Target, an amidase from an unclassified Pseudonocardia (possibly a single domain of it): MSVITKLRSEVDVVLTRLAAARAAGLPYETYLHRAHLQDLMDTAARHGVDPDTWVDRSTLPLPTLTDP

Starting antibody Fv: VH: EVQLVESGGGLVQPGGSLRLSCAASGFTLSKRVIHWVRQAPGKGLEWVAGIILDGGLIYYADSVKGRFTISADTSKNTAYLQMNSLRAEDTAVYYCARANVSLEGAMEYWGQGTLVTVSS VL: DIQMTQSPSSLSASVGDRVTITCRASQFVGPYSLAWYQQKPGKAPKLLIYGASNLQSGVPSRFSGSGSGTDFTLTISSLQPEDFATYYCQQHGNLPLTFGQGTKVEIK

Predicted starting complex, target first:
Amino acid sequence: MSVITKLRSEVDVVLTRLAAARAAGLPYETYLHRAHLQDLMDTAARHGVDPDTWVDRSTLPLPTLTDP
Amino acid sequence: EVQLVESGGGLVQPGGSLRLSCAASGFTLSKRVIHWVRQAPGKGLEWVAGIILDGGLIYYADSVKGRFTISADTSKNTAYLQMNSLRAEDTAVYYCARANVSLEGAMEYWGQGTLVTVSS
Amino acid sequence: DIQMTQSPSSLSASVGDRVTITCRASQFVGPYSLAWYQQKPGKAPKLLIYGASNLQSGVPSRFSGSGSGTDFTLTISSLQPEDFATYYCQQHGNLPLTFGQGTKVEIK
């Protein structure tokens, strides 16, 4: 399995987990999965993949939790 | 090699203050999650505070809110725990730990701990 | 706050025994928000299992984790001399982060 194929698979798993955490109303878990996704997207970019072809960023929560 | 080293523990009277340091090497603190976890002698693990360095979000256990302040200096690759108004029940070994988002948020790396003793 | 209760608080076992430790949460913990740690006297905790069931790199395959929701289990399939330690579960699905009270595994 190529690095790119493995990386795409990991992105898909984390997207599923992010959606589940959001639906369950778990803000810390949502942050953790969003941060994990960002690391995977950054890794994809280092391998020459435009991560926006894999992930629609406009559908994601912010990558950080903001002070209340 | 990823490493966390705590320092700053010692003996202090009730009502006193200490600042603990958690020096990181082998990785940069930016965009990382650092927690402080303590363990009273002969007791279990208790989470104390956490800092999410991406965005600067900070959380505390209720037992330390208003008395402890977690911070970080990314230029020194070091996290801190400022402990004020110390009480006997704060006596513990204090660990810093890094949560790894690729491991579902589990605390992958721990320092060796630094002992804080609050005693008259 | 989510309280984590481990059972048993201590156990005695022989080398080669199958050991099972349970961890119960006072409310729902997502299946990915549970970790298990091993701690030996005078040492920092060591991560064994993350995401309830994933074995950390370098951890022997005799360790396994299972469960979801409120009930979680750590299993050591064949206890070895180096496994005599205290084991903690920990949830990180909601703040404050909380640990179980620990399970001490002792030589029989």

The site is mostly helical. It offers two aromatic rings, Y28 and Y31, nonpolar surface at L32 and A35, and charged or polar groups at R17, E29, H33, H36 and D39, with loops around L26 and T64 alongside. Residues marked HC or LC belong to the antibody's heavy or light chain, numbered sequentially rather than by an antibody scheme; unmarked residues are the target's. All structures and binding outcomes here are computed predictions, and none comes from an assay.

At the outset, HC H35 hydrogen-bonds to Y28, whose ring also meets HC I52, LC L95 and LC L97. HC V33 and HC I52 lie against Y31. HC E104 forms a salt bridge with R17, while LC S33 and LC H92 hydrogen-bond to E29. Each step is compared with the baseline, the best design so far, and only a superior variant replaces it.

The first step, LC H92E/G93K/L97Y in CDR-L3, is inferior by the score. The variant cannot be placed reliably on the target, so only the old contacts offer clues. Glutamate at LC 92 would replace a hydrogen bond to E29 with a like charge, while the other substitutions add bulk near E29 and Y28. Any of the three could be responsible.

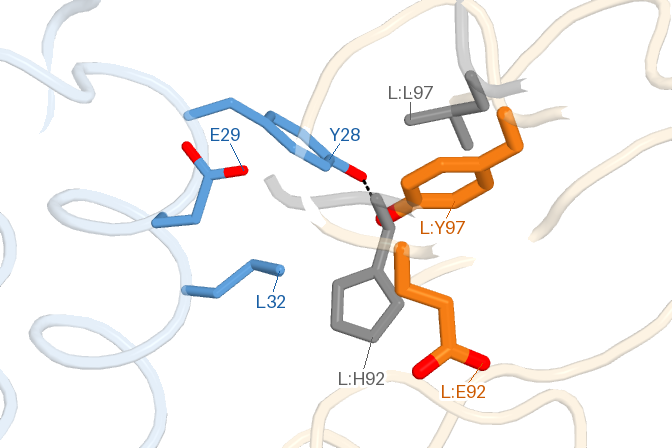
LC L97Y and LC H92E near Y28, E29 and L32, with old side chains gray, new ones orange and target residues blue. Each close-up shows one of several predicted models, with close polar atoms joined by dashes; only those that persist from model to model count as bonds in the text.

LC H92K, made alone, is also inferior and leaves the binding geometry uncertain. Lysine ought to complement E29, yet neither charge tried here has produced a better design. The likely inference is that the size and directional hydrogen bonding of histidine matter more than charge.

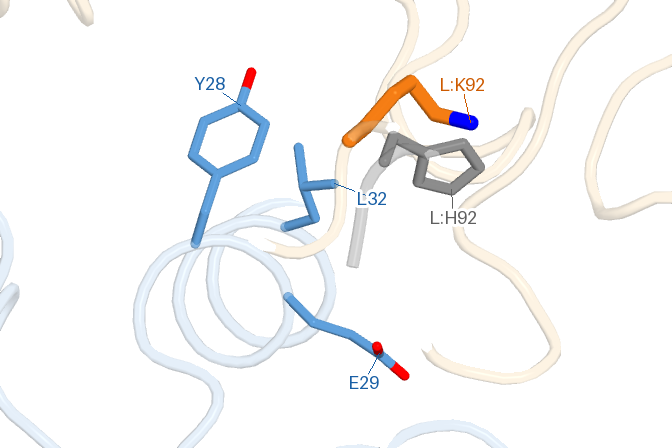
LC H92K beside Y28, E29 and L32.

With HC R32Q/G105S and LC L97F, the score is again inferior. No dependable complex emerges. HC R32 has no lasting contact to lose, but HC G105 grazes L32 and LC L97 rests against Y28. Enlarging either might crowd the interface, though their effects cannot be separated.

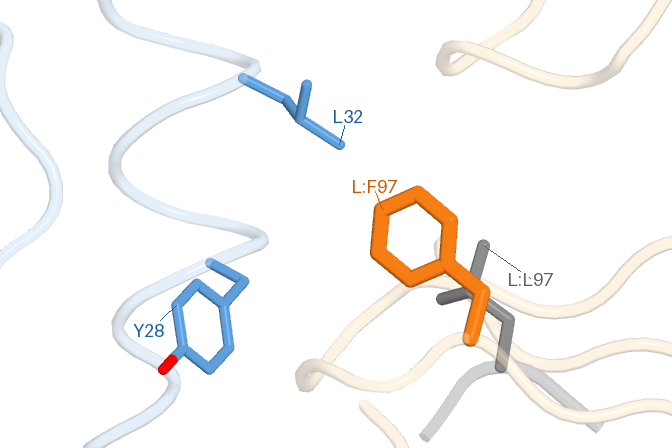
LC L97F with Y28 and L32.

The next step joins HC G55S/G105N to LC Y32N and proves inferior by the score. Its position on the target is unresolved. Two glycines close to the target gain polar side chains, and the LC Y32 ring that lies against R17 disappears. A tyrosine offers arginine a broad surface that asparagine cannot, which is one plausible cost.

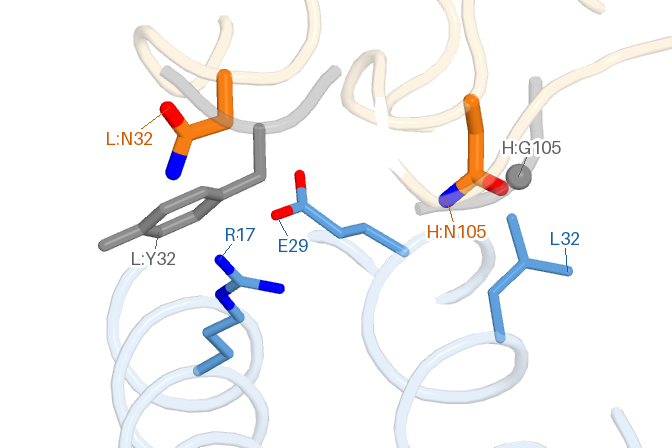
HC G105N and LC Y32N near R17, E29 and L32.

HC D54E/G55A with LC L95P is far superior by the score and becomes the baseline. In CDR-H2, HC D54 only brushes Y31, P63 and T64, whereas the longer HC E54 hydrogen-bonds to Y31 and lies against it. HC A55 brings a methyl group to the same ring. LC P95 keeps the contact that leucine made with Y28 and may stiffen CDR-L3.

Neighboring contacts shift too: HC V33 gains Y28, HC L57 gains P27 and HC E104 hydrogen-bonds to H36, while LC L97 largely withdraws from Y28. Fuller enclosure of the two tyrosines is a reasonable explanation for the gain, but no single substitution can take the credit.

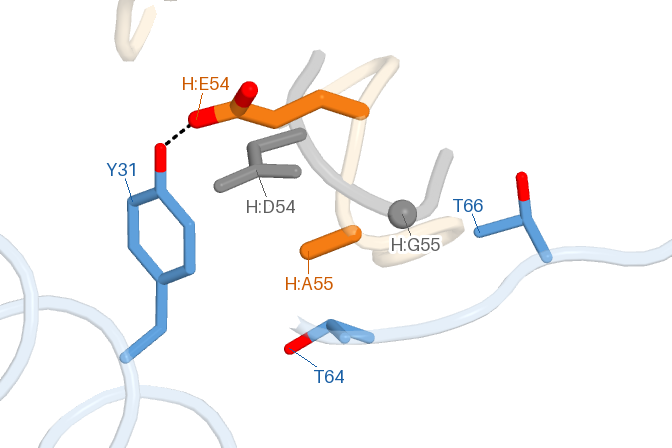
HC D54E and HC G55A with Y31, T64 and T66, the old binder superimposed on the new pose.

Against this baseline, LC G93A/P95D/L97I is far inferior. The prediction settles on no clear arrangement. All three positions lie near Y28, and aspartate at LC 95 trades a nonpolar contact for a charge that would be costly to bury. Losing the flexibility of LC G93 may contribute as well.

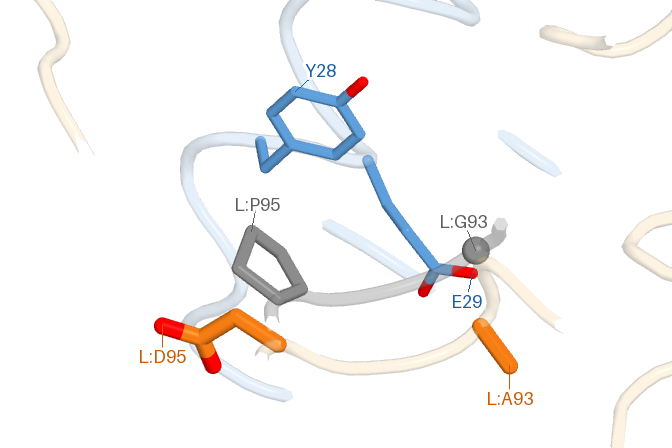
LC G93A and LC P95D near Y28 and E29, the variant superimposed on the earlier design's pose.

The single substitution LC S33N, in CDR-L1, is superior by the score and is carried forward. In the baseline, the serine no longer holds its original bond to E29. Asparagine reaches slightly farther and makes light contact with that carboxylate, while the hydrogen bond from HC E104 to H36 is lost. An amide is a suitable partner for glutamate, although so faint a contact explains the gain only in part.

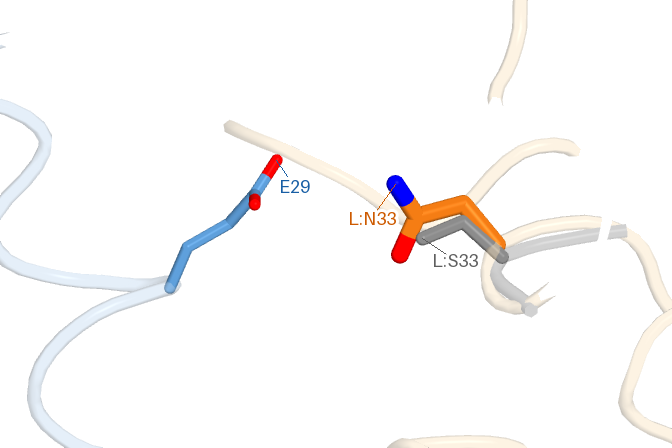
LC S33N beside E29.

LC N33S/N94S/P95F follows, and by the score it is far inferior. No trustworthy placement is found. Returning to serine undoes the previous gain, but serine was compatible with a defined complex before, so suspicion also falls on CDR-L3. There, LC 94 is shortened near L26, Y28 and E29, and a large ring replaces the compact proline against Y28.

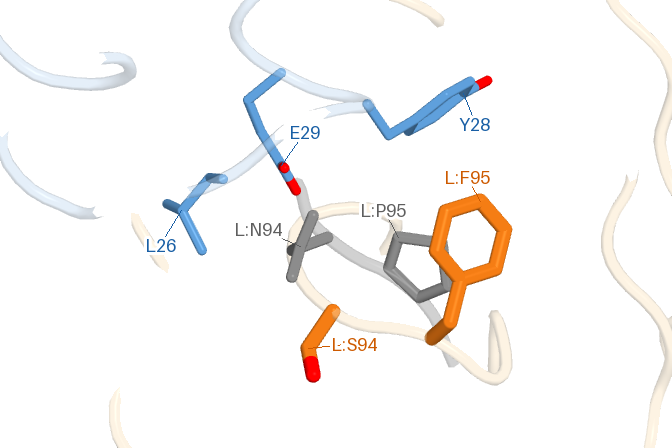
LC P95F and LC N94S with L26, Y28 and E29.

HC L29V leaves the score essentially unchanged, and the baseline keeps leucine. Neither side chain at this CDR-H1 position makes sustained contact with the target, consistent with a conservative change that has little bearing on recognition.

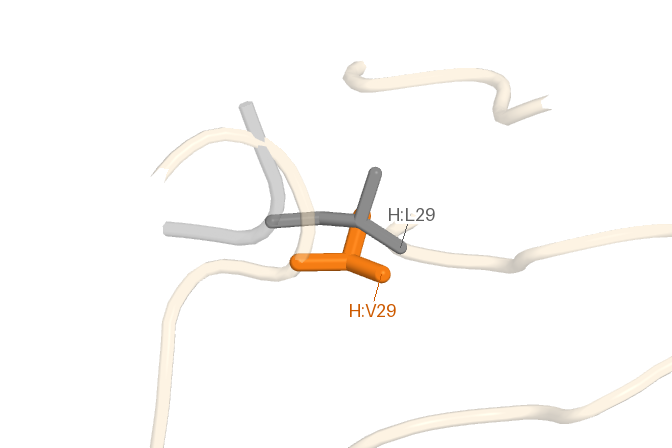
HC L29V, with no target residue close enough to be drawn.

Combining HC S102T with LC Y32R/G93N gives a far inferior score. The variant lacks a credible docking geometry. In the baseline, HC S102 hydrogen-bonds to D39 and LC Y32 lies against R17 and H33. Threonine keeps the hydroxyl but adds a branch, and arginine would put a positive charge beside R17. Repulsion is plausible, though both replacements tried at LC 32 also share the loss of its ring, and neither is tested alone.

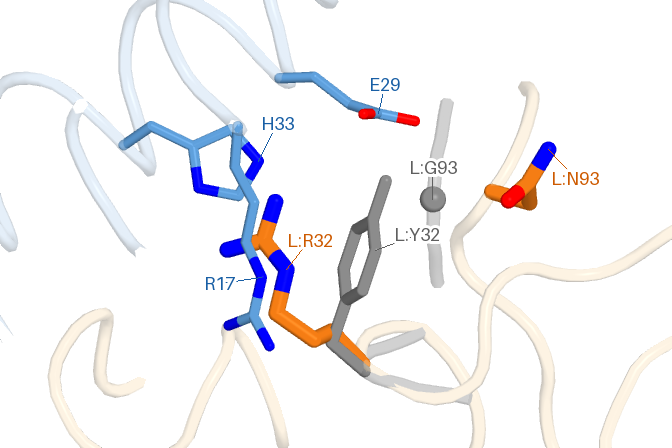
LC Y32R and LC G93N near R17, E29 and H33, the variant overlaid on the earlier design's pose.

LC G93N/N94S/L97F is likewise far inferior by the score. How it would sit on the target is unclear. The original residues make only glancing contacts among L26, Y28 and E29, so little direct interaction is at stake. They may instead shape the loop that presents LC H92 and LC P95 to the target.

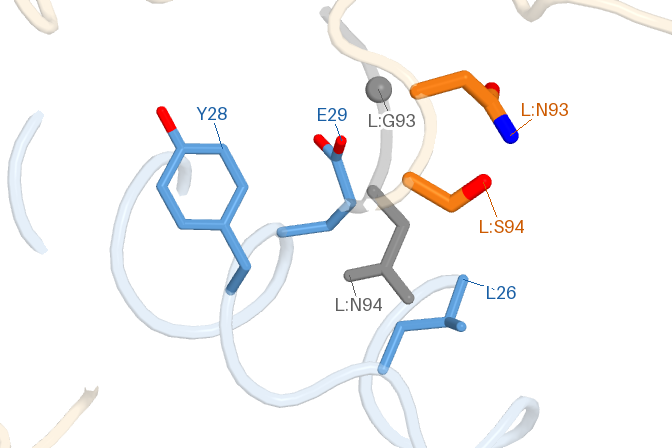
LC G93N and LC N94S with L26, Y28 and E29.

The step HC R32A/I52V with LC G30N yields a superior score, and all three substitutions enter the baseline. HC V52, one carbon smaller than isoleucine, still touches both Y28 and Y31. HC A32 gives up a marginal contact with D67, LC 30 has no lasting contact before or after, and HC K31 loses a hydrogen bond to the backbone of T66. These contacts do not account for the improvement, though they suggest that those two peripheral interactions are dispensable.

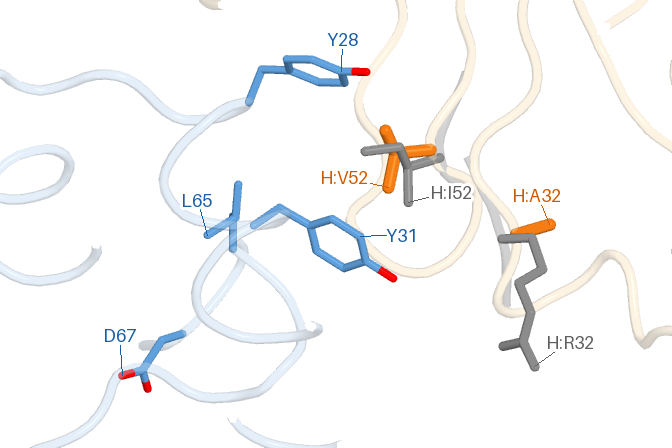
HC I52V and HC R32A near Y28, Y31, L65 and D67.

HC E104H with LC G93N/P95F is inferior by the score. Here a complex can still be read. Histidine in CDR-H3 forfeits the salt bridge to R17 and only skims H36. LC F95 remains against Y28, but LC N93 falls out of contact, LC N33 loses the hydrogen bond it makes to E29 in the baseline, and LC N94 leaves L26.

New contacts, HC V101 against L32 and a hydrogen bond from LC Y32 to H36, evidently do not compensate. The lost polar pairs are the likeliest cost. This variant also shows that LC G93N and LC P95F, both present in earlier unresolved variants, do not necessarily prevent a defined complex.

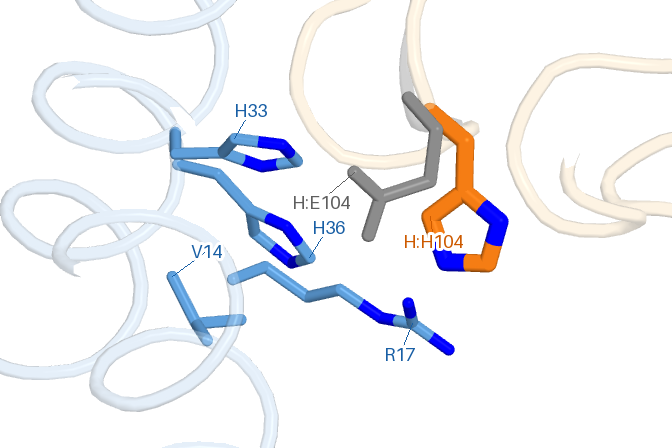
HC E104H among V14, R17, H33 and H36.

For HC G105I with LC N94E/P95V, the score is far inferior. The prediction offers no firm orientation. Isoleucine adds a branched side chain where glycine just reaches L32. Glutamate replaces the LC N94 contact with L26 and brings a negative charge near E29, while valine removes the backbone constraint of proline beside Y28. Crowding, repulsion and altered loop shape are all possible causes.

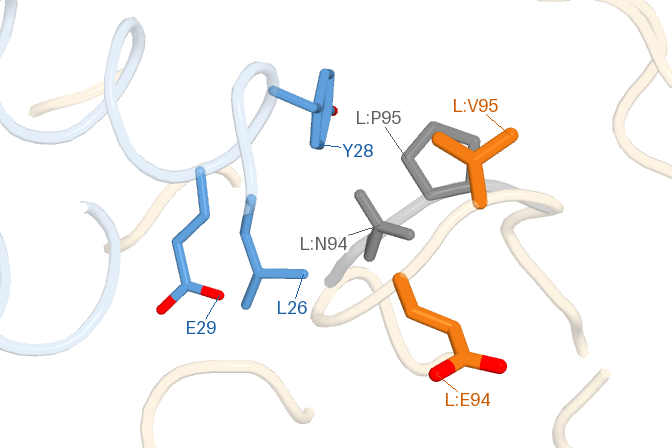
LC N94E and LC P95V with L26, Y28 and E29.

HC A55P/L57H with LC Y32P comes out far inferior by the score. HC 55 moves from Y31 to T64. HC 57 leaves P27, hydrogen-bonds to the backbone of L65 and lies along L65, T66 and D67. LC P32 keeps R17 but not H33, and LC N30 gains a hydrogen bond to E29. Meanwhile HC V33, HC H35 and HC V52 all lose their packing against Y28. New contacts along the target's loop appear to be a poor exchange for enclosure of that ring.

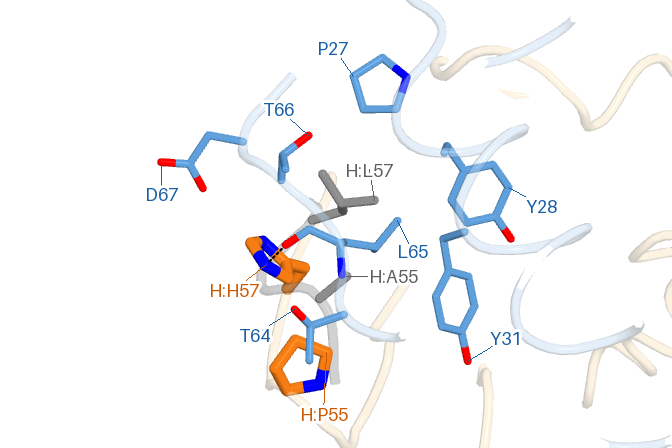
HC L57H and HC A55P with P27, Y28, Y31 and the stretch from T64 to D67.

The best design overall carries HC R32A/I52V/D54E/G55A and LC G30N/S33N/L95P. It is far superior to the start by the score, and its interface is predicted with confidence.

Its sequence: VH: EVQLVESGGGLVQPGGSLRLSCAASGFTLSKAVIHWVRQAPGKGLEWVAGIVLEAGLIYYADSVKGRFTISADTSKNTAYLQMNSLRAEDTAVYYCARANVSLEGAMEYWGQGTLVTVSS VL: DIQMTQSPSSLSASVGDRVTITCRASQFVNPYNLAWYQQKPGKAPKLLIYGASNLQSGVPSRFSGSGSGTDFTLTISSLQPEDFATYYCQQHGNPPLTFGQGTKVEIK

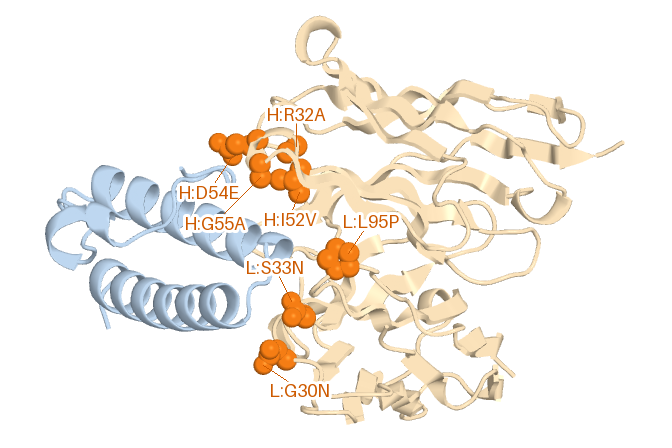
The whole final complex, with the target pale blue, the binder pale orange and side chains that differ from the start as orange spheres.

The predictions favor a binder that encloses Y28 and Y31 with mostly compact nonpolar side chains and gives each tyrosine a hydrogen bond. HC V33 and HC V52 touch both rings. HC H35 bonds to Y28, with HC Y59 and LC P95 alongside, while HC E54 bonds to Y31, supported by HC A55. At the rim, HC L57 covers P27, HC V101 meets A35 and LC N94 meets L26.

Around this core, the favored partners are an acid at HC 104 for R17, an aromatic ring at LC 32 for R17 and H33, a small hydroxyl at HC 102 for D39, and an amide at LC 33 for E29, with histidine retained at LC 92. The predictions weigh against a charge at LC 92, side chains at HC G105, further remodeling of CDR-L3, and contacts along L65 to D67 gained at the expense of Y28. Apart from the preferences for LC H92 over lysine and LC N33 over serine, this guidance rests on modelled contacts and on substitutions made in groups.